Researcher: The target is the saposin B-type domain of dog pulmonary surfactant-associated protein B: QESKCQLCMFVTTQAGNHSEQATPQAIRQACLSSWLDRQKCEQFVEQHMPRLQTLASGGRDAHTTCQALGACRTTF

The starting antibody Fv, numbered sequentially along each chain, is: VH: EVQLVQSGAEVKKPGESLKISCKGSGYIFALYFMGWVRQMPGKGLEWMGIILSLTGLIRYSPSFQGQVTISADKSITTAYLQWSSLKASDTAMYYCARFGVDPSDESDHWGQGTLVTVSS VL: DIVMTQTPLSSPVTLGQPASISCRSSQSLVDDDGHTDLYWLQQRPGQPPRLLIYEVSNRASGVPDRFSGSGAGTDFTLKISRVEAEDVGVYYCMQRDEDTQTFGGGTKVEIK

Predicted structure:
Amino acid sequence: QESKCQLCMFVTTQAGNHSEQATPQAIRQACLSSWLDRQKCEQFVEQHMPRLQTLASGGRDAHTTCQALGACRTTF
Amino acid sequence: EVQLVQSGAEVKKPGESLKISCKGSGYIFALYFMGWVRQMPGKGLEWMGIILSLTGLIRYSPSFQGQVTISADKSITTAYLQWSSLKASDTAMYYCARFGVDPSDESDHWGQGTLVTVSS
Amino acid sequence: DIVMTQTPLSSPVTLGQPASISCRSSQSLVDDDGHTDLYWLQQRPGQPPRLLIYEVSNRASGVPDRFSGSGAGTDFTLKISRVEAEDVGVYYCMQRDEDTQTFGGGTKVEIK
Repeated sequence: QESKCQLCMFVTTQAGNHSEQATPQAIRQACLSSWLDRQKCEQFVEQHMPRLQTLASGGRDAHTTCQALGACRTTF
Repeated sequence: EVQLVQSGAEVKKPGESLKISCKGSGYIFALYFMGWVRQMPGKGLEWMGIILSLTGLIRYSPSFQGQVTISADKSITTAYLQWSSLKASDTAMYYCARFGVDPSDESDHWGQGTLVTVSS
Repeated sequence: DIVMTQTPLSSPVTLGQPASISCRSSQSLVDDDGHTDLYWLQQRPGQPPRLLIYEVSNRASGVPDRFSGSGAGTDFTLKISRVEAEDVGVYYCMQRDEDTQTFGGGTKVEIK
């Protein structure tokens, strides 16, 4: 069962692979992956949009984005 | 059931290359860290590094930076530890371990170990 | 780097008696999120390590309740209330931070 950190890193990684700017559509479409619980992923994304888009589009890697969002802890 | 199965024991000579493997099953491989731990004969545990194949993140312990290569192939759910030129001091047991990305998870699973013996 | 110091190095114990293992870190293990990232591992003879305790005091799945962890800040303790033959092995504390993981030197528990 995926944590908020796993959901965040997955969606930001998938969106970051396609452009310098992550679109809301690209972020939402990452939740269609068979790897994720779709409902949890969609709830997470909608709960954190638009801040997620802003952070993901700022040239940050997925770990930094998700730490800034509060989805991942600073400790790994 | 989460399982980590490591490649078999190796007997090598100094200067030879080696790549050992750790195949994970029973979980979504790309979403968890895979770490490598060295245990020299009769000694304690030493952390070598981790990889998260989802993002390509690799972090090495300073003691092992430049000494080994950690990699993974998520399509076959396998992590690797690799030496370009073995030394006798590389003789040790090597474990892979799965770690959660959230430290509050009880997601620590260990492979059975791969014994590497490097001798003339 | 954070240094983890375990005492004692060896703990011979009579069956059924308690054992207590200490772990001290060179700096606080409380992270920016308020969690204390201190773990205990058990390595039985000839076996890989396994997780016993996560985040100071939480028992991992399948770990008997005779194992308990406690502590705060820099001082942590693992206790075995009644040592059984299967508890023989080496116990390690471990910390995780964003760059490294560090193990204590280990404590050997054996039956005398």

Modeller: All structures and binding effects here are predictions, and experiments might show otherwise.

Researcher: The first step changes heavy-chain leucine 31 to histidine and light-chain aspartate 37 to tryptophan. Leu31 rests against target Gln6 and hydrogen-bonds to it through the backbone; Asp37 salt-bridges target Arg73 and hydrogen-bonds to Thr75. Is predicted binding diminished?

Modeller: Yes, greatly. No reliable complex emerges, and this pair alone cannot show which mutation is responsible.

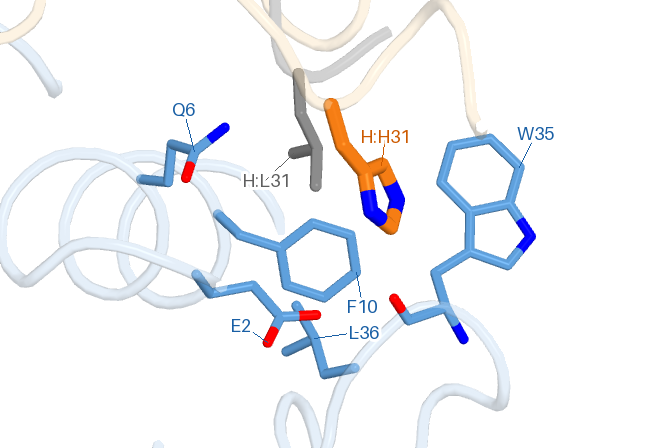
Heavy-chain leucine 31 (gray) to histidine (orange), with target Gln6 and Phe10 in blue. Each close-up shows one of several predicted models, with close polar atoms joined by dashes; the discussion ignores those that don't recur across predictions.

Researcher: Next come heavy-chain proline 103 to asparagine and light-chain histidine 35 to tyrosine. Both original residues touch target Arg73, and Pro103 also meets Thr75. Would dropping this variant mean missing a better binder?

Modeller: No, predicted binding is similar, so the parent stays. Asn103 hydrogen-bonds to target Thr75 and touches Phe76, while Tyr35 keeps the Arg73 contact. Heavy-chain Leu57 loses target His63, so gains and losses may cancel.

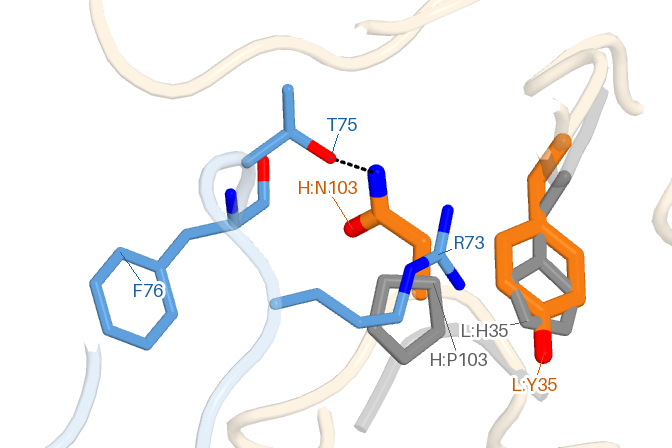
Heavy-chain proline 103 to asparagine and light-chain histidine 35 to tyrosine, with target Arg73, Thr75 and Phe76.

Researcher: Heavy-chain Leu54 lies against target Met9 and Phe10. Would binding be better or worse after changing leucine 54 to valine?

Modeller: Much worse in the prediction, with no dependable placement. Valine may be too short to reach that hydrophobic patch.

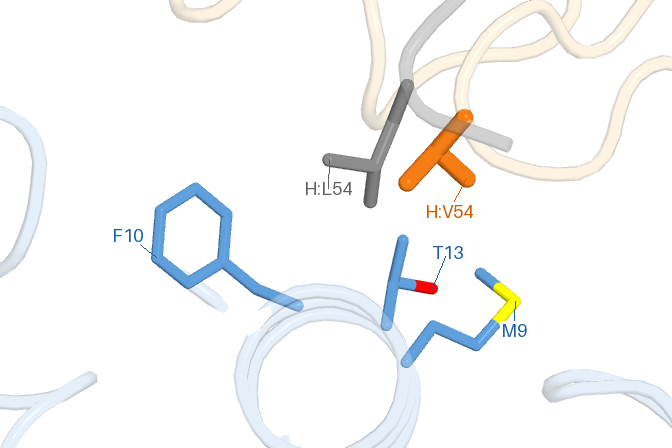
Heavy-chain leucine 54 to valine, with target Met9, Phe10 and Thr13.

Researcher: Classify heavy-chain leucine 31 to glutamine, at the contact with target Gln6: enhancing, neutral or detrimental?

Modeller: Strongly detrimental to modelled affinity, with the docking uncertain. Glutamine could offer the same backbone hydrogen bond, so leucine's nonpolar side chain probably matters.

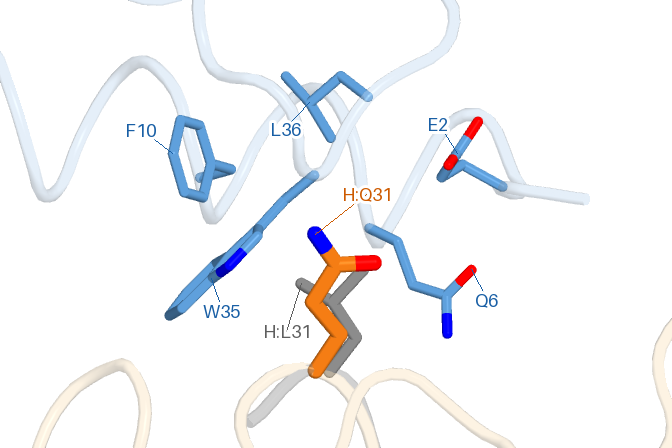
Heavy-chain leucine 31 to glutamine, overlaid on the parent's pose, with target Gln6 and Phe10.

Researcher: And heavy-chain leucine 31 to histidine alone, beside that same Gln6: stronger or weaker?

Modeller: Far weaker, as predicted, again without a settled complex. Histidine could therefore account for the first step's loss, leaving the tryptophan's effect unknown.

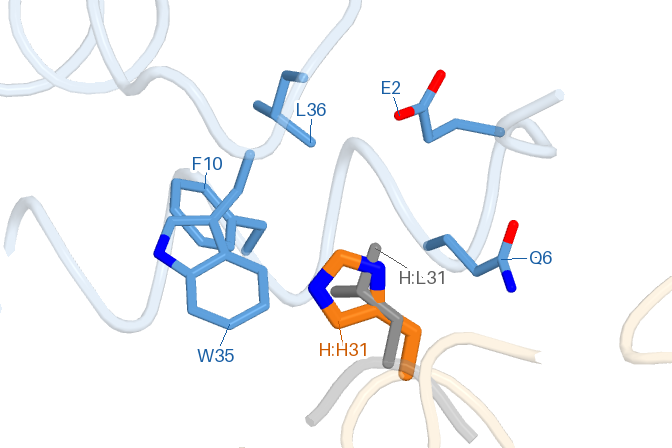
Heavy-chain leucine 31 to histidine, with target Gln6 and Phe10.

Researcher: Heavy-chain Phe33 contacts target Phe76. Does changing phenylalanine 33 to methionine diminish binding?

Modeller: Yes, computed binding falls and the arrangement becomes uncertain. A flexible chain may substitute poorly for packing between two rings.

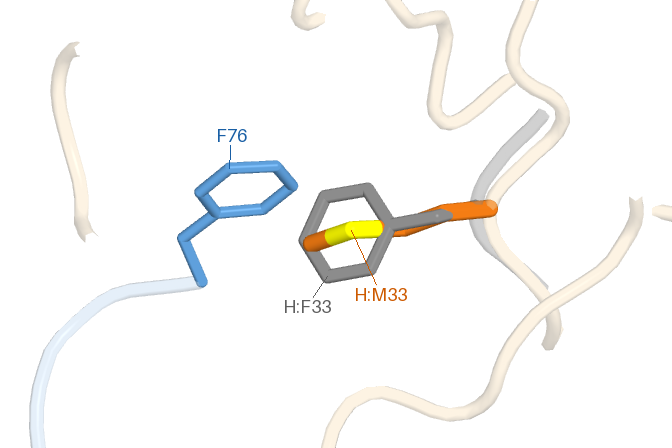
Heavy-chain phenylalanine 33 to methionine, with target Phe76.

Researcher: Heavy-chain Ser104 only grazes target Arg73. If I skip serine 104 to tyrosine, do I miss a better binder?

Modeller: No, expected binding declines sharply, with no trustworthy docking. Serine's sparse contacts don't explain this; perhaps the loop cannot accommodate a ring.

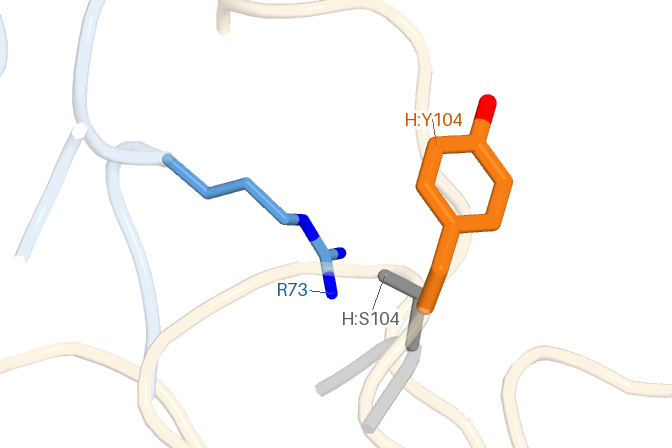
Heavy-chain serine 104 to tyrosine, with target Arg73.

Researcher: Heavy-chain Ile28 leans on target Trp35. Better or worse after isoleucine 28 to methionine?

Modeller: Predicted binding is far worse, and the complex is poorly defined. Isoleucine's stiffer, branched shape may fit the indole better.

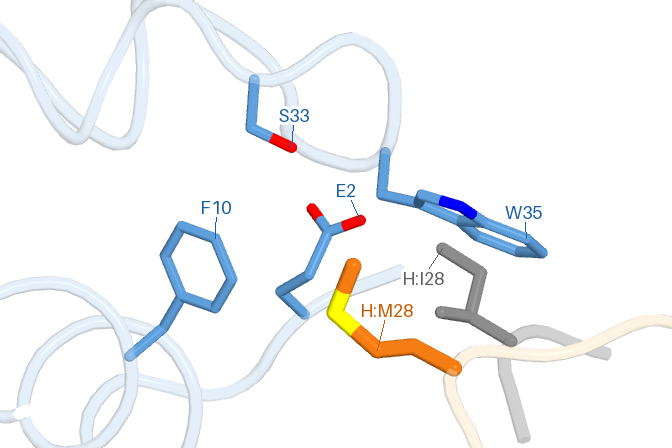
Heavy-chain isoleucine 28 to methionine, with target Glu2 and Trp35.

Researcher: Light-chain Asp32 hardly reaches target Thr74. How would you classify aspartate 32 to arginine?

Modeller: Enhancing, by prediction, so this replaces the starting design as the parent. Arg32 lies against target Thr74, and heavy-chain Trp47 gains contact with target Phe76. Arginine forms no salt bridge, so its reach may be what helps.

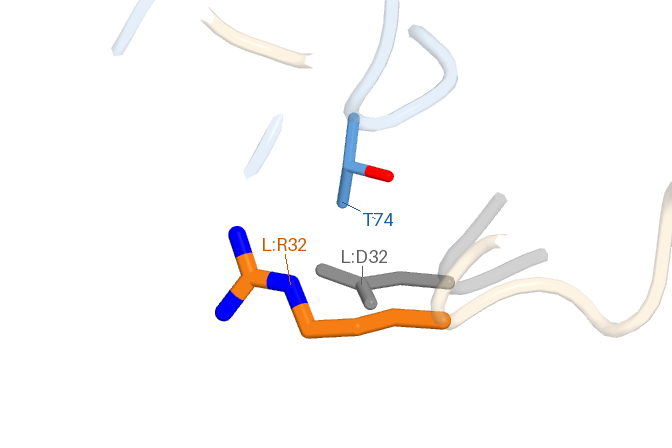
Light-chain aspartate 32 to arginine, with target Thr74.

Researcher: Light-chain Asp97 brushes target Thr75 and Phe76. Pick a word for aspartate 97 to serine: stronger or weaker?

Modeller: Neither; modelled binding is about equal, and the parent stays. Serine just skims target Thr75, while heavy-chain Trp47 and Val101 lose target Phe76 and Gln6, respectively. This peripheral charge seems dispensable.

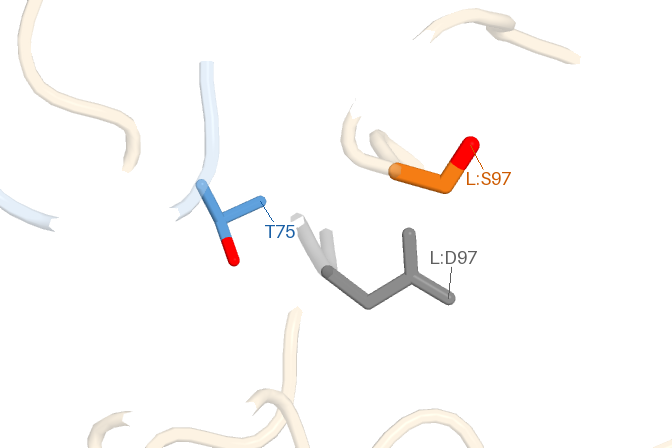
Light-chain aspartate 97 to serine, with target Thr75.

Researcher: Now take heavy-chain alanine 30 to proline with heavy-chain leucine 52 to tyrosine. Ala30 touches target Trp35, and Leu52 target Met9. Is binding diminished?

Modeller: No, it is predicted to be enhanced, and both join the parent. Pro30 keeps Trp35, while Tyr52 spans target Met9 and Phe76. Heavy-chain Ile28 and Leu31 gain target Glu2, and heavy-chain Phe29 gains Trp35, though heavy-chain Trp47 and Ile50 release Phe76. Proline may stiffen its loop and tyrosine may link two hydrophobic patches, but neither can be credited separately.

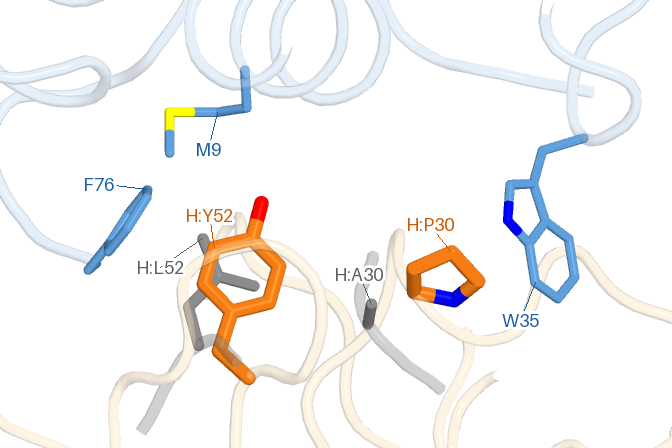
Heavy-chain alanine 30 to proline and leucine 52 to tyrosine, with target Met9, Trp35 and Phe76.

Researcher: Heavy-chain Val101 now contacts target Phe76, and light-chain Glu98 skims target Thr74 through Phe76. Would discarding the pair valine 101 to methionine and glutamate 98 to leucine cost me a better binder?

Modeller: No, computed binding declines. Both new residues touch target Phe76, and Met101 adds Cys5 and Met9. However, heavy-chain Pro103 and light-chain Asp33 lose contacts with target Thr75, so the added bulk may displace useful neighbours.

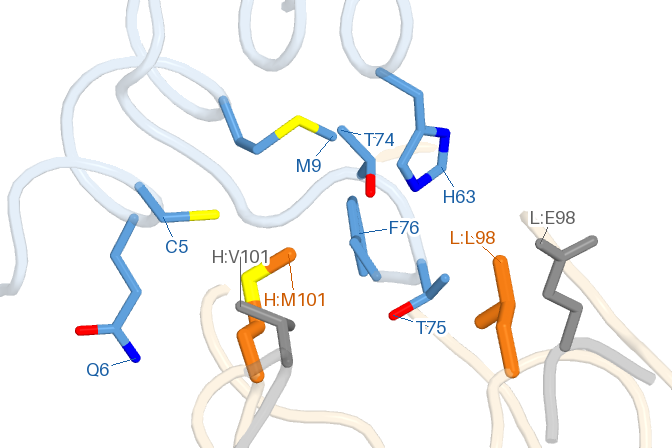
Heavy-chain valine 101 to methionine and light-chain glutamate 98 to leucine, with target Cys5, Met9 and Phe76.

Researcher: Light-chain Asp37 salt-bridges target Arg73. Would binding be better or worse after aspartate 37 to leucine?

Modeller: Better, the prediction says, and leucine is carried forward. It settles against target Thr75, although its own salt bridge and that of light-chain Asp33 disappear. Other acids still pair with Arg73, so Asp37 may have been redundant and costly to strip of water.

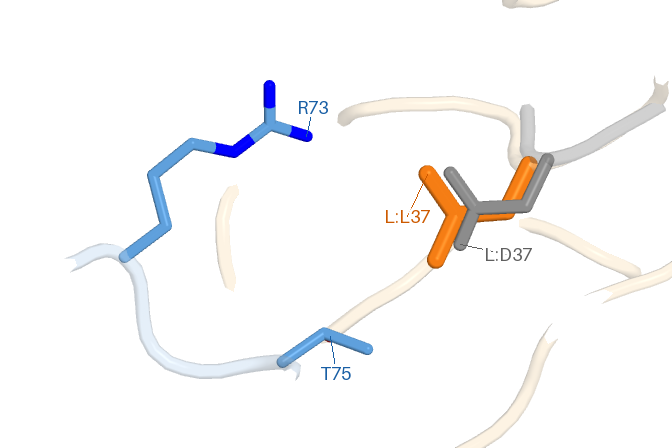
Light-chain aspartate 37 to leucine, with target Arg73 and Thr75.

Researcher: Heavy-chain Leu31 now touches target Glu2, Gln6 and Phe10. Is leucine 31 to aspartate enhancing, neutral or detrimental?

Modeller: Severely detrimental to predicted affinity, leaving no credible placement. Glu2 might repel aspartate, but lost hydrophobic packing would also explain glutamine and histidine.

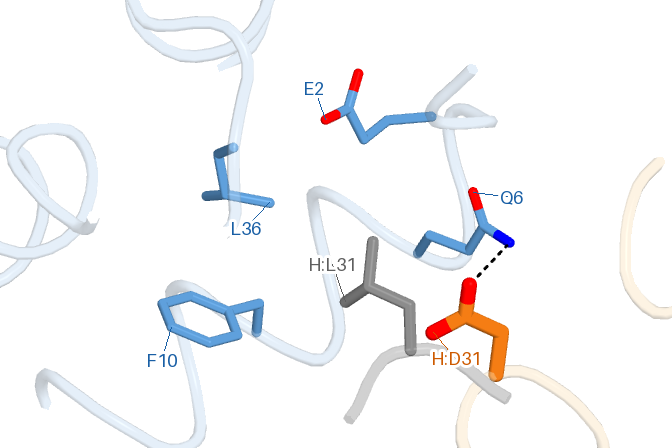
Heavy-chain leucine 31 to aspartate, with target Glu2, Gln6 and Phe10.

Researcher: Heavy-chain Asp102 salt-bridges target Arg73, and neighbouring Pro103 touches target Arg73 and Thr75. With aspartate 102 to tryptophan and proline 103 to tyrosine, stronger or weaker?

Modeller: Weaker, as modelled. Trp102 reaches widely, touching target Met9 and Phe76 and hydrogen-bonding to His63, while Tyr103 meets target Gln6. Yet Arg73 loses its bridges to both Asp102 and light-chain Asp31, which may outweigh the new packing.

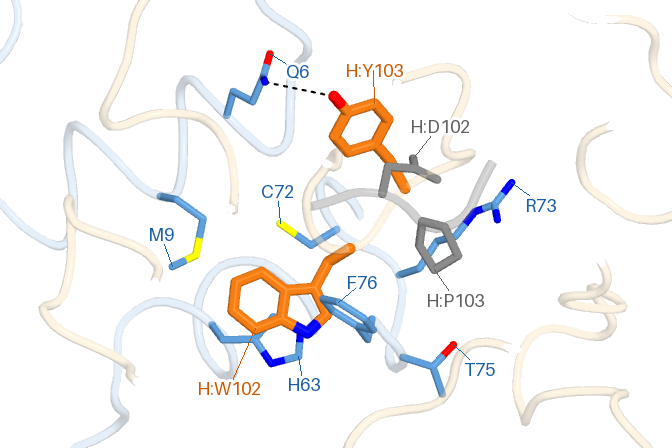
Heavy-chain aspartate 102 to tryptophan and proline 103 to tyrosine, with target Gln6, His63 and Arg73.

Researcher: Light-chain Arg96 now has only glancing contact with target Phe76. Does arginine 96 to tyrosine diminish binding?

Modeller: Yes, the predicted loss is large. Tyrosine also just grazes Phe76, and the small contact shifts elsewhere don't explain the result.

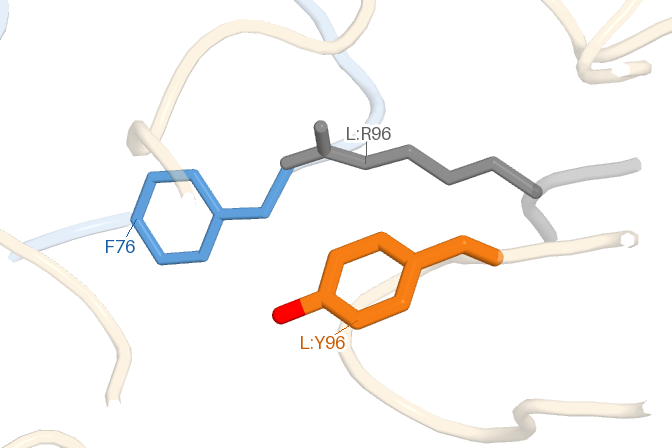
Light-chain arginine 96 to tyrosine, with target Phe76.

Researcher: Heavy-chain Tyr52 spans target Met9 and Phe76. Would omitting tyrosine 52 to phenylalanine mean overlooking a better binder?

Modeller: No, expected binding is about the same, so tyrosine stays. Phenylalanine keeps Phe76 but loses Met9, and the hydroxyl appears unnecessary.

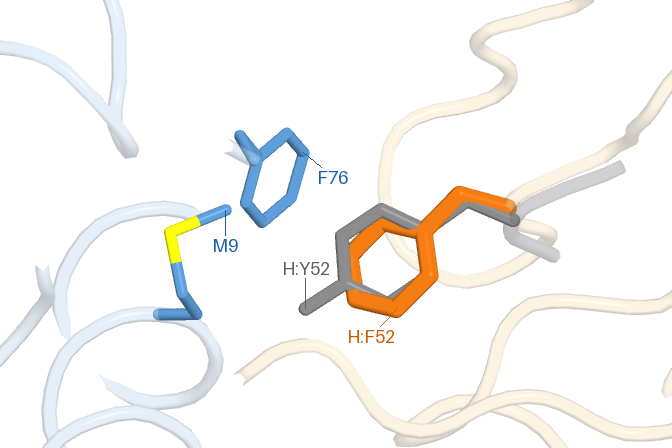
Heavy-chain tyrosine 52 to phenylalanine, with target Met9 and Phe76.

Researcher: Heavy-chain Tyr32 lightly brushes target Gln6. Better or worse after tyrosine 32 to asparagine?

Modeller: Worse in the prediction, despite a new hydrogen bond to Gln6. Heavy-chain Leu31 loses target Glu2, but that also happened harmlessly in the previous step. Perhaps the ring supports the loop.

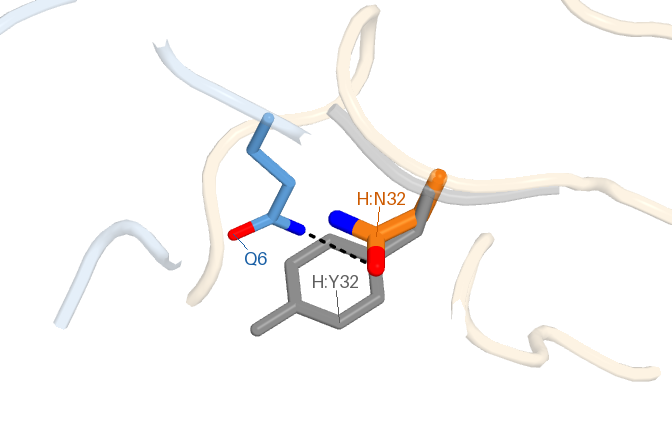
Heavy-chain tyrosine 32 to asparagine, with target Gln6.

Researcher: Which design is best overall?

Modeller: The one combining heavy-chain alanine 30 to proline and leucine 52 to tyrosine with light-chain aspartate 32 to arginine and aspartate 37 to leucine. Its interface is confidently modelled, and its predicted binding is far better than at the start: VH: EVQLVQSGAEVKKPGESLKISCKGSGYIFPLYFMGWVRQMPGKGLEWMGIIYSLTGLIRYSPSFQGQVTISADKSITTAYLQWSSLKASDTAMYYCARFGVDPSDESDHWGQGTLVTVSS VL: DIVMTQTPLSSPVTLGQPASISCRSSQSLVDRDGHTLLYWLQQRPGQPPRLLIYEVSNRASGVPDRFSGSGAGTDFTLKISRVEAEDVGVYYCMQRDEDTQTFGGGTKVEIK

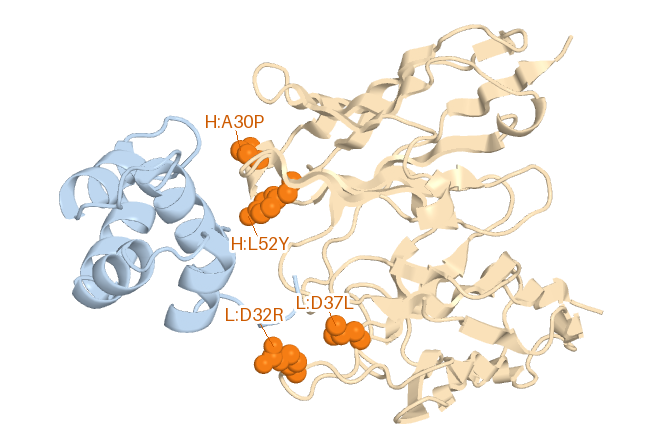
The final complex, with the target pale blue, the binder pale orange and mutated side chains as orange spheres.

Researcher: What does this target want from a binder?

Modeller: The predictions favor closely fitted nonpolar side chains: heavy-chain Ile28, Leu31 and Leu54 across target Trp35, Gln6, Phe10 and Met9, and rings at heavy-chain 33 and 52 against target Phe76. The favored design pairs target Arg73 with heavy-chain Asp102 and light-chain Asp31 and Glu55, while light-chain Arg32 and Leu37 cover target Thr74 and Thr75.

They argue against polar residues at heavy-chain 31, shortening heavy-chain 54, methionine at heavy-chain 28 or 33, and trading away heavy-chain Asp102 and Pro103 for bulky rings. They also favor keeping heavy-chain Tyr32 and Ser104 and light-chain Arg96, however little these touch the target.